# Side-chain changes at the interface of a nanobody and a DUF503 protein

The target is a DUF503 domain-containing protein from an Acidobacteriota bacterium, possibly a single domain of it, and the binder is a nanobody (VHH).

Target sequence: MCVVEIHLIGSHSLKEKRRVLRRLKDQIRAKFNIAVAEIDHQDLWQRATLGMVSISSSREPLEACFSKVRAILEREIPGDLASFHVEFLS

Starting nanobody sequence: QVQLVESGGGSAQPGGSLRLSCAVSGSFNLVLLMGWFRQAPGKQRELVARILSVLDRKNYADSVKGRFTISRDNGWNTVYLQSNSLKPEDSAVYYCNVVVYLAGINELEDYWGQGTQVTVSS

A model of the two together, with the target as the first chain:
């Protein structure tokens, strides 16, 4: 499972935040078998928390998957990725 | 489905304490978040405290830091809010919130309790 904190420094409205988050979630869902949602429900237009879950019979495909997710986030929102934490549960 | 049952609300004097509990039952695979929100009349719902399952990370609203403590049981079936040094401005309906993973549909789903009233006399 993975939890990501994002600081949208250029966002000036909740609408701009929602548009960016929808684009990111759609890109992640299009490339990976990952359940993804905004999970913190704070009405902060410059902050968001994404939750992600992926299941595999082994750890290595999950590590590769979340490495690629991290690369997408760094490309799409450069400088806005505040934290990226992954836990592997058995 | 997932059901949330809140308890522990009620009336308190200023400086008093209440312990809120939220029991989570039903079919789900993993918990990502457990939290408490509150809403006073005429105000927007605000986060009070949350626990993220990743690293067991806890966050608190500035208005409750040092007074409220969020905790959970080892099985992620119950979340608690120990509310100390209560003030009249803490009066609100308190809602439990959980986000869970449902493997059968490969989705993250968000559930809310019915709310429990906390009233701190002035």

The site consists mostly of β-strands. It combines a nonpolar surface, including the target's Met1, Val3, Ala35, Val36, Ala37, Ile39, Val53 and Ile55, with polar residues such as Glu5, Asp40, Gln42, His85 and Glu87. All three of the nanobody's complementarity-determining regions (CDRs) reach it. Residues are numbered sequentially along each chain, not by an antibody scheme.

All structures and changes in binding described here are computed by a model, not measured. Each variant carries mutations in the nanobody and is compared with the current lead, the best design up to that point.

## 1. Leu108→Ile

Leu108→Ile, in CDR3, is predicted to strengthen binding. Both side chains lie on the target's Ala35, Val36 and Ala37, but isoleucine touches Met52 in place of Gly51. CDR1 adjusts too: binder Leu30 gains target Val53, binder Leu32 gains target Ile39, and binder Leu33 moves from Ile39 to Asp40. As the two side chains are isomers, the benefit probably lies in how a β-branched shape sits on the strand. This variant becomes the current lead.

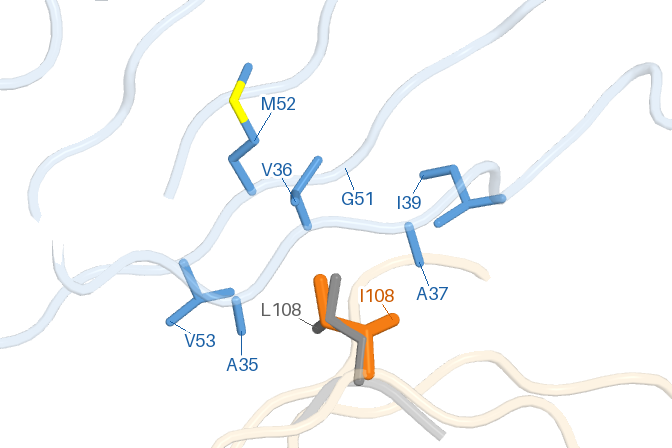
Leu108→Ile, with the old side chain in gray, the new one in orange and target residues, including Ala35, Val36, Ala37 and Met52, in blue. Each close-up shows one of several predicted models, with close polar atoms joined by dashes; the text follows the consensus of the predictions, so the two can differ.

## 2. Leu30→Phe and Tyr101→Ile

With Leu30→Phe in CDR1 and Tyr101→Ile in CDR3, computed binding goes down sharply. In the lead, Leu30 rests on the target's Met1, Val53 and Leu89, while Tyr101 covers its Ala35, Val53 and Ile55. The model cannot place the variant with confidence, so its contacts are unknown. Added bulk at 30 or loss of the ring at 101 could be responsible. Neither mutation is kept.

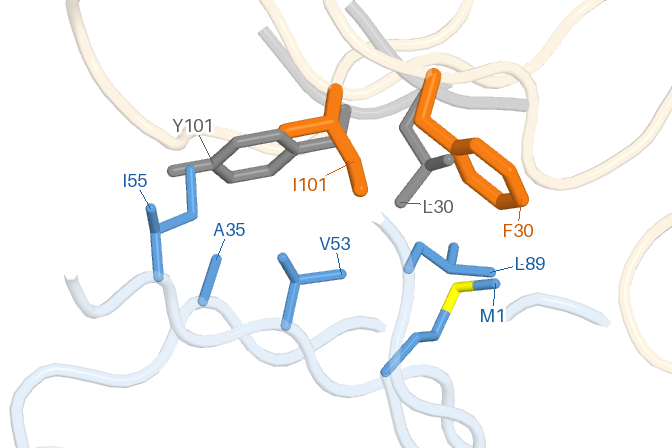
Leu30→Phe and Tyr101→Ile, with target Met1, Ala35, Val53, Ile55 and Leu89.

## 3. Val99→Ile and Glu107→Trp

The CDR3 pair Val99→Ile and Glu107→Trp leaves computed binding essentially unchanged. Ile99 meets target Ile39 as valine does, and Trp107 leans on target Arg29, whereas the glutamate only grazes Ala35. Meanwhile, binder Leu30 loses target Val53, and binder Leu55 loses a backbone hydrogen bond to target Glu87. Gains and losses may cancel, and the lead stays as it is.

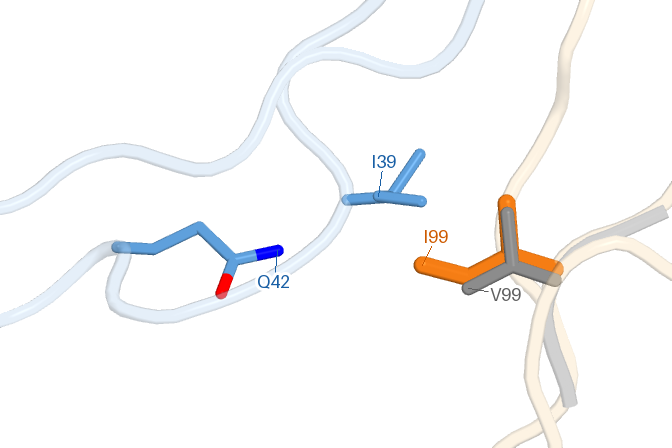
Val99→Ile, with target Ile39 and Gln42.

## 4. Leu33→Ala and Leu55→Arg

Computed binding goes up with Leu33→Ala in CDR1 and Leu55→Arg in CDR2. Alanine withdraws a nonpolar side chain from the target's charged Asp40 and only brushes Ile39. Arginine still lies against target His85 and now hydrogen-bonds to it, although the backbone bond to Glu87 is absent. Either change could suit these polar surroundings, so the credit cannot be assigned. Both are carried forward.

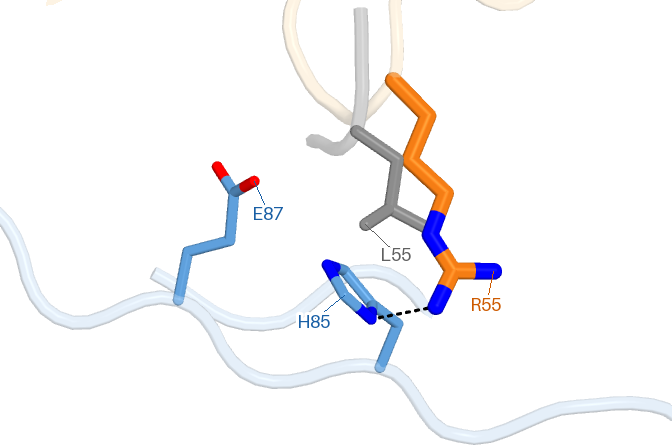
Leu55→Arg, with target His85 and Glu87.

## 5. Leu32→Phe, Ser53→Ile and Arg55→Pro

Together, Leu32→Phe in CDR1 and Ser53→Ile and Arg55→Pro in CDR2 are predicted to weaken binding. Phe32 retains leucine's contacts with target Met1, Ile39, Gly51 and Val53 and adds Val3 and Met52. Ile53 settles on target Met1, which serine hardly reaches. Pro55 stays against target His85 without the hydrogen bond. Wider contact is thus no assurance of a better design: the ring may crowd the surface, or proline may constrain the loop. The lead is retained.

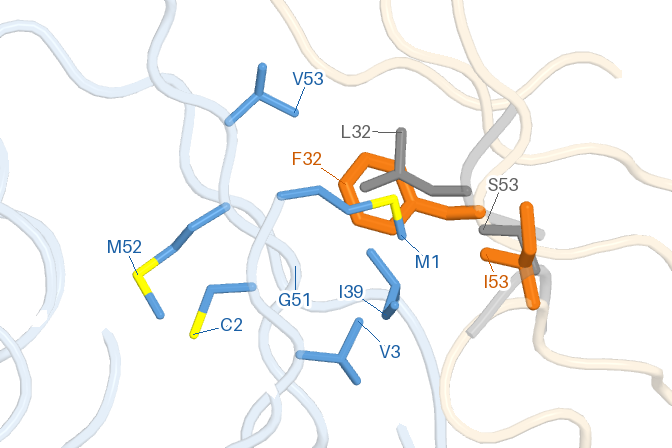
Leu32→Phe and Ser53→Ile, with target residues including Met1, Val3, Ile39, Met52 and Val53.

## 6. Arg55→His

On its own, Arg55→His is predicted to be harmless, though it brings no gain. Histidine makes only glancing contact with target His85, and the neighbouring binder Val54 loses target Glu87. Arginine's hydrogen bond therefore seems to matter little, which makes its loss an unlikely explanation for variant 5. The lead keeps Arg55.

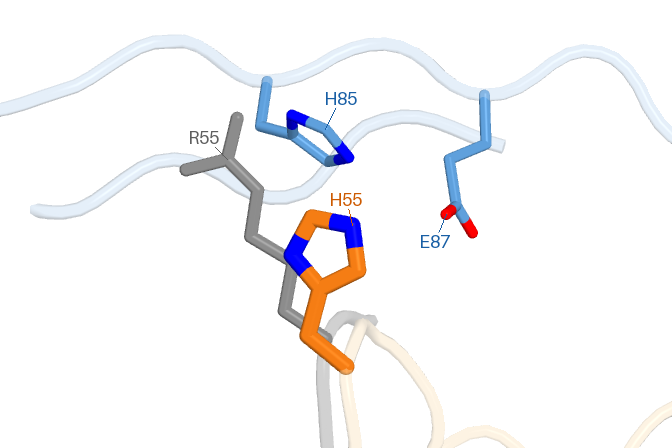
Arg55→His, with target His85 and Glu87.

## 7. Leu32→Val, Val54→Phe and Asn106→Phe

Leu32→Val, Val54→Phe and Asn106→Phe, one in each CDR, are predicted to be very harmful in combination. No reliable binding geometry emerges, so only the lead offers clues. Valine shortens a side chain that spans target Met1, Ile39, Gly51 and Val53. Phe54 puts a ring where a small residue fits among target Met1, Val3, His85 and Glu87, and Phe106 cannot make asparagine's side-chain hydrogen bonds near target Asn33. Any of these could be costly, and all are discarded.

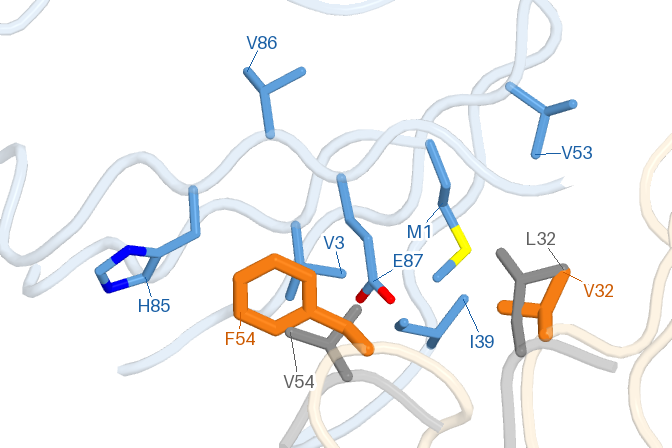
Val54→Phe and Leu32→Val, with target residues including Met1, Val3, Ile39, Val53, His85 and Glu87.

## 8. Val99→Ile

Val99→Ile, this time alone, is predicted to be helpful. In the current lead, valine scarcely reaches target Ile39, and the extra carbon of isoleucine appears to close the gap. The gain comes even though binder Arg50 loses its salt bridge to target Asp40. The neutral result of variant 3 may reflect either the accompanying tryptophan or the earlier background, in which valine already made this contact. Ile99 joins the lead.

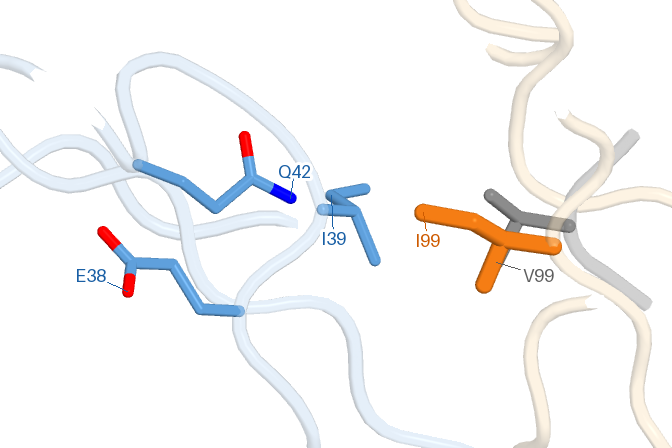
Val99→Ile, with target Glu38, Ile39 and Gln42.

## 9. Arg57→Lys, Asn59→Ile and Tyr101→His

Computed binding goes down when Arg57→Lys and Asn59→Ile in CDR2 accompany Tyr101→His. Lysine preserves the salt bridge to target Glu5 but not arginine's close packing against it. Ile59 gives up asparagine's hydrogen bond to target Asp40 and nearly loses touch with it. The smaller, more polar His101 holds target Val53 and Ile55 but not Ala35, and binder Leu30 parts from target Leu89. Every mutated position loses something, so none can be singled out. The lead is unchanged.

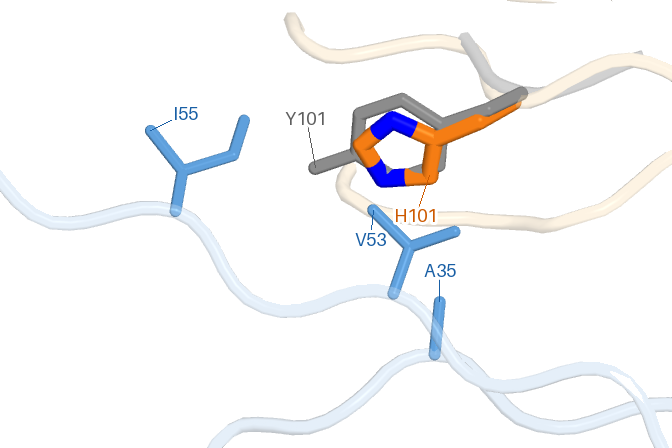
Tyr101→His, with target Ala35, Val53 and Ile55.

## 10. Ser53→Arg and Ile108→Leu

Ser53→Arg with the reversion Ile108→Leu is predicted to weaken binding. Arg53 finds no stable partner, whereas serine at least skims target Met1. Leu108 covers the same target residues as isoleucine, Ala35 to Ala37, but binder Leu32 loses target Ile39 and binder Val54 loses target Glu87. The result agrees with the preference for isoleucine in variant 1, although the arginine may also contribute. Neither change is adopted.

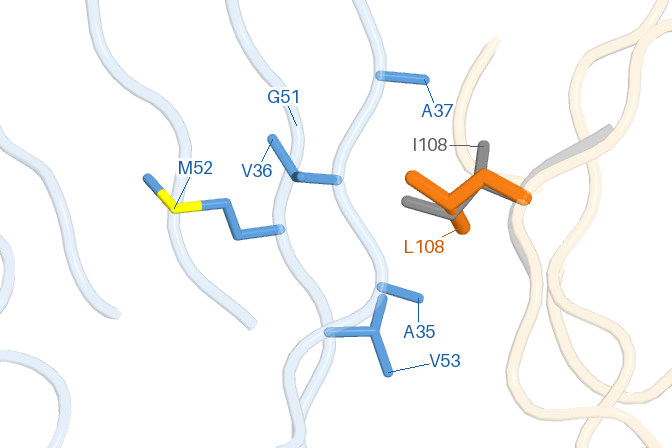
Ile108→Leu, with target residues including Ala35, Val36 and Ala37.

## 11. Leu32→Phe, Leu52→Phe and Asn59→Arg

Combining Leu32→Phe with the CDR2 mutations Leu52→Phe and Asn59→Arg is predicted to weaken binding greatly. Phe32 again spreads onto target Val3 and Met52, and Phe52 extends from target Ile39 to Asp40. Arg59 replaces the hydrogen bond to Asp40 with a salt bridge. Binder Arg50 and Arg57 also pair with this aspartate, while losing their packing on target Asp40 and Glu5, respectively. The added contacts do not explain the decline, though clustered positive charges or bulky rings might. The lead stands.

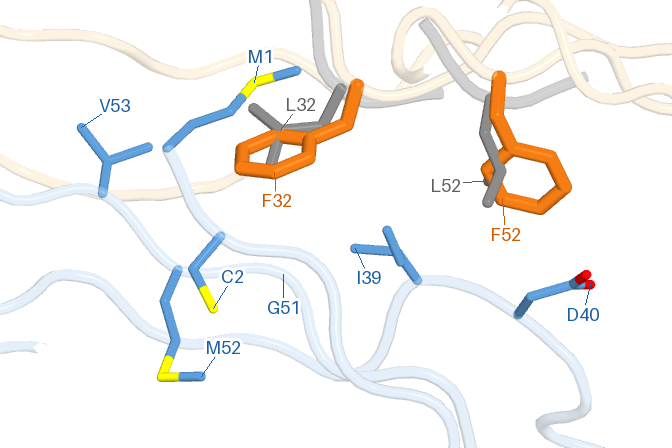
Leu32→Phe and Leu52→Phe, with target residues including Met1, Ile39, Asp40, Met52 and Val53.

## 12. Ala33→Thr, Lys58→Thr and Tyr101→Phe

With Ala33→Thr, Lys58→Thr in CDR2 and Tyr101→Phe, computed binding goes up. Thr33 makes firm contact with target Ile39, which alanine only brushes. Phe101 covers target Ala35, Val53 and Ile55 just as tyrosine does, suggesting that the hydroxyl is dispensable. Position 58 has no persistent target contact before or after. Nearby, binder Arg50 regains its salt bridge to target Asp40 and hydrogen-bonds to Gln42, while binder Leu52 shifts from Ile39 to Asp40. The individual contributions are unresolved, and all three mutations enter the lead.

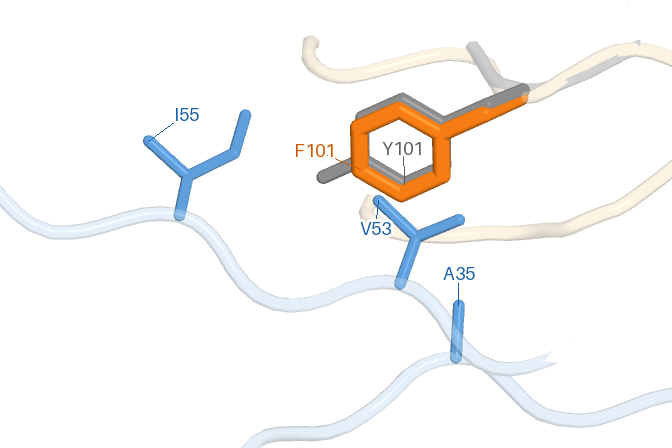
Tyr101→Phe, with target Ala35, Val53 and Ile55.

## 13. Leu52→Phe, Val54→Ile and Glu107→Gln

The set Leu52→Phe, Val54→Ile and Glu107→Gln is predicted to be harmful. Phe52 reaches beyond target Asp40 to Val3, Ile39 and Thr49, while binder Asn59 loses its packing on Asp40. Ile54 keeps target Val3 and Glu87 but trades Met1 for His85. Gln107, like glutamate, hardly meets target Ala35. The larger CDR2 side chains may disturb an already close fit, and the variant is set aside.

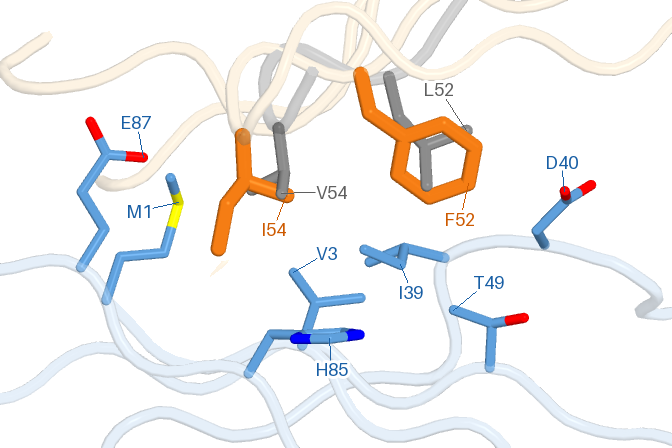
Val54→Ile and Leu52→Phe, with target Met1, Val3, Ile39, Asp40, Thr49, His85 and Glu87.

## 14. Asn59→Leu

Computed binding goes down steeply with Asn59→Leu alone. Asparagine lies against target Asp40 and hydrogen-bonds to it, whereas leucine only grazes Asp40 and His41. Binder Val54 also loses target Glu87. Leucine is similar in size but has no side-chain donor, so the carboxylate probably needs a polar partner here. The isoleucine and arginine variants are consistent with a preference for a compact, neutral donor. Asn59 remains.

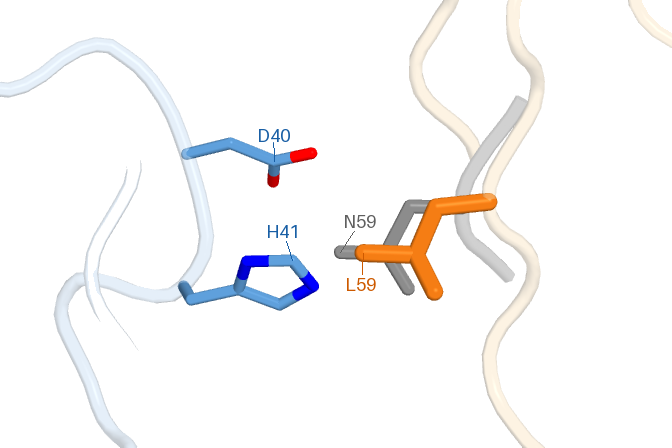
Asn59→Leu, with target Asp40 and His41.

## 15. Phe101→Ile and Ala103→Val

In CDR3, Phe101→Ile and Ala103→Val are together predicted to be severely harmful. The first removes the ring from target Ala35, Val53 and Ile55, and the second enlarges a residue at the edge of target Ile55. The modelled complex is too uncertain for new contacts to be read. Variant 2 also has Ile101 and behaves the same way, which points to a need for the ring, although neither variant isolates it. The lead is kept.

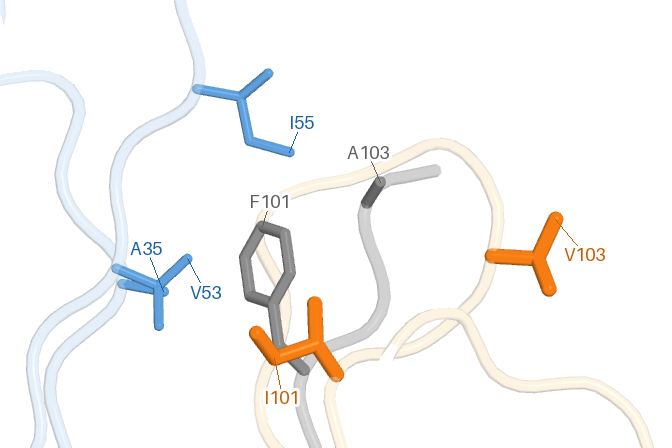
Phe101→Ile and Ala103→Val, with target Ala35, Val53 and Ile55.

## 16. Ile108→Phe

Ile108→Phe is predicted to weaken binding substantially. The ring keeps target Ala35, Val36 and Ala37 and extends to Gly51, Met52 and Val53. However, binder Leu32 loses target Val53, and binder Arg50 loses its hydrogen bonds to the target's Ile39 backbone and Gln42. The ring seems to take up space at the expense of other interactions, so the lead retains Ile108.

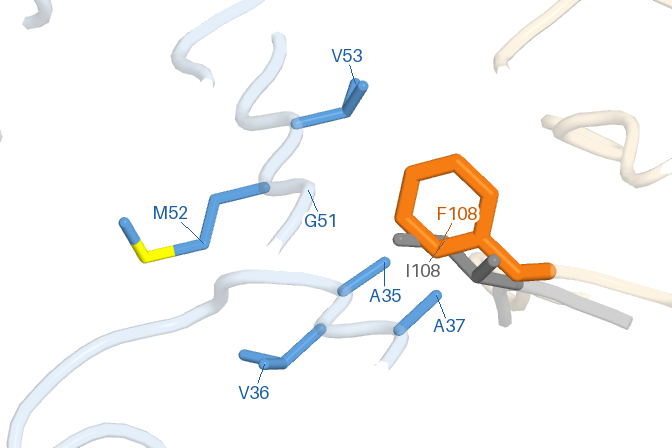
Ile108→Phe, with target Ala35, Val36, Ala37, Gly51, Met52 and Val53.

## The resulting design

The best design is variant 12, which differs from the start by Leu33→Thr, Leu55→Arg, Lys58→Thr, Val99→Ile, Tyr101→Phe and Leu108→Ile. Its computed binding is far stronger than that of the starting nanobody, and its interface is predicted with confidence.

Final nanobody sequence: QVQLVESGGGSAQPGGSLRLSCAVSGSFNLVLTMGWFRQAPGKQRELVARILSVRDRTNYADSVKGRFTISRDNGWNTVYLQSNSLKPEDSAVYYCNVIVFLAGINEIEDYWGQGTQVTVSS

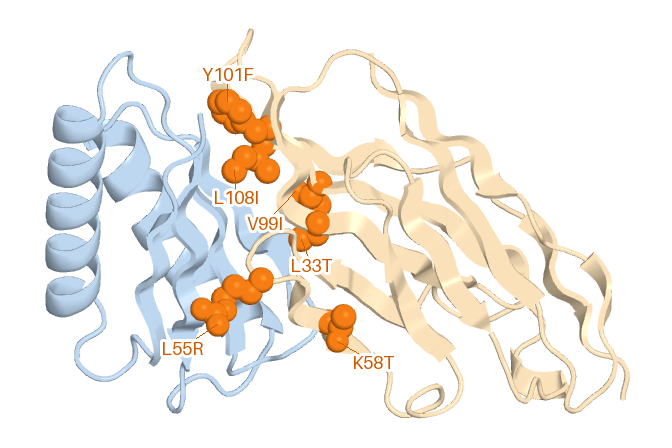
The final complex, with the target in pale blue, the binder in pale orange and side chains that differ from the start as orange spheres.

## What the target asks of a binder

On the nonpolar strands, the predictions favor closely fitted aliphatic side chains. The best-supported choices are binder Ile108 on target Ala35 to Ala37 and binder Ile99 on target Ile39, each tested alone. Evidence from combined mutations favors phenylalanine or tyrosine at 101, over target Ala35, Val53 and Ile55. It also favors keeping binder Leu30, Leu32 and Val54 around target Met1, with a small residue such as threonine at 33.

On the polar side, the predictions favor binder Asn59 as a hydrogen-bond partner for target Asp40. The best design also pairs binder Arg50 with target Asp40, Gln42 and the Ile39 backbone, binder Arg57 with target Glu5, and binder Asn106 with target Asn33, although none of these is tested alone. Binder position 55 accepts arginine or histidine about equally.

The clearest changes to avoid are leucine at 59 and phenylalanine at 108. Phenylalanine at 30, 32, 52 or 54 and isoleucine at 101 appear only in variants with weaker predicted binding, always alongside other mutations. Across this site, the predictions favor side chains that fit without displacing their neighbours over those that simply touch more of the target.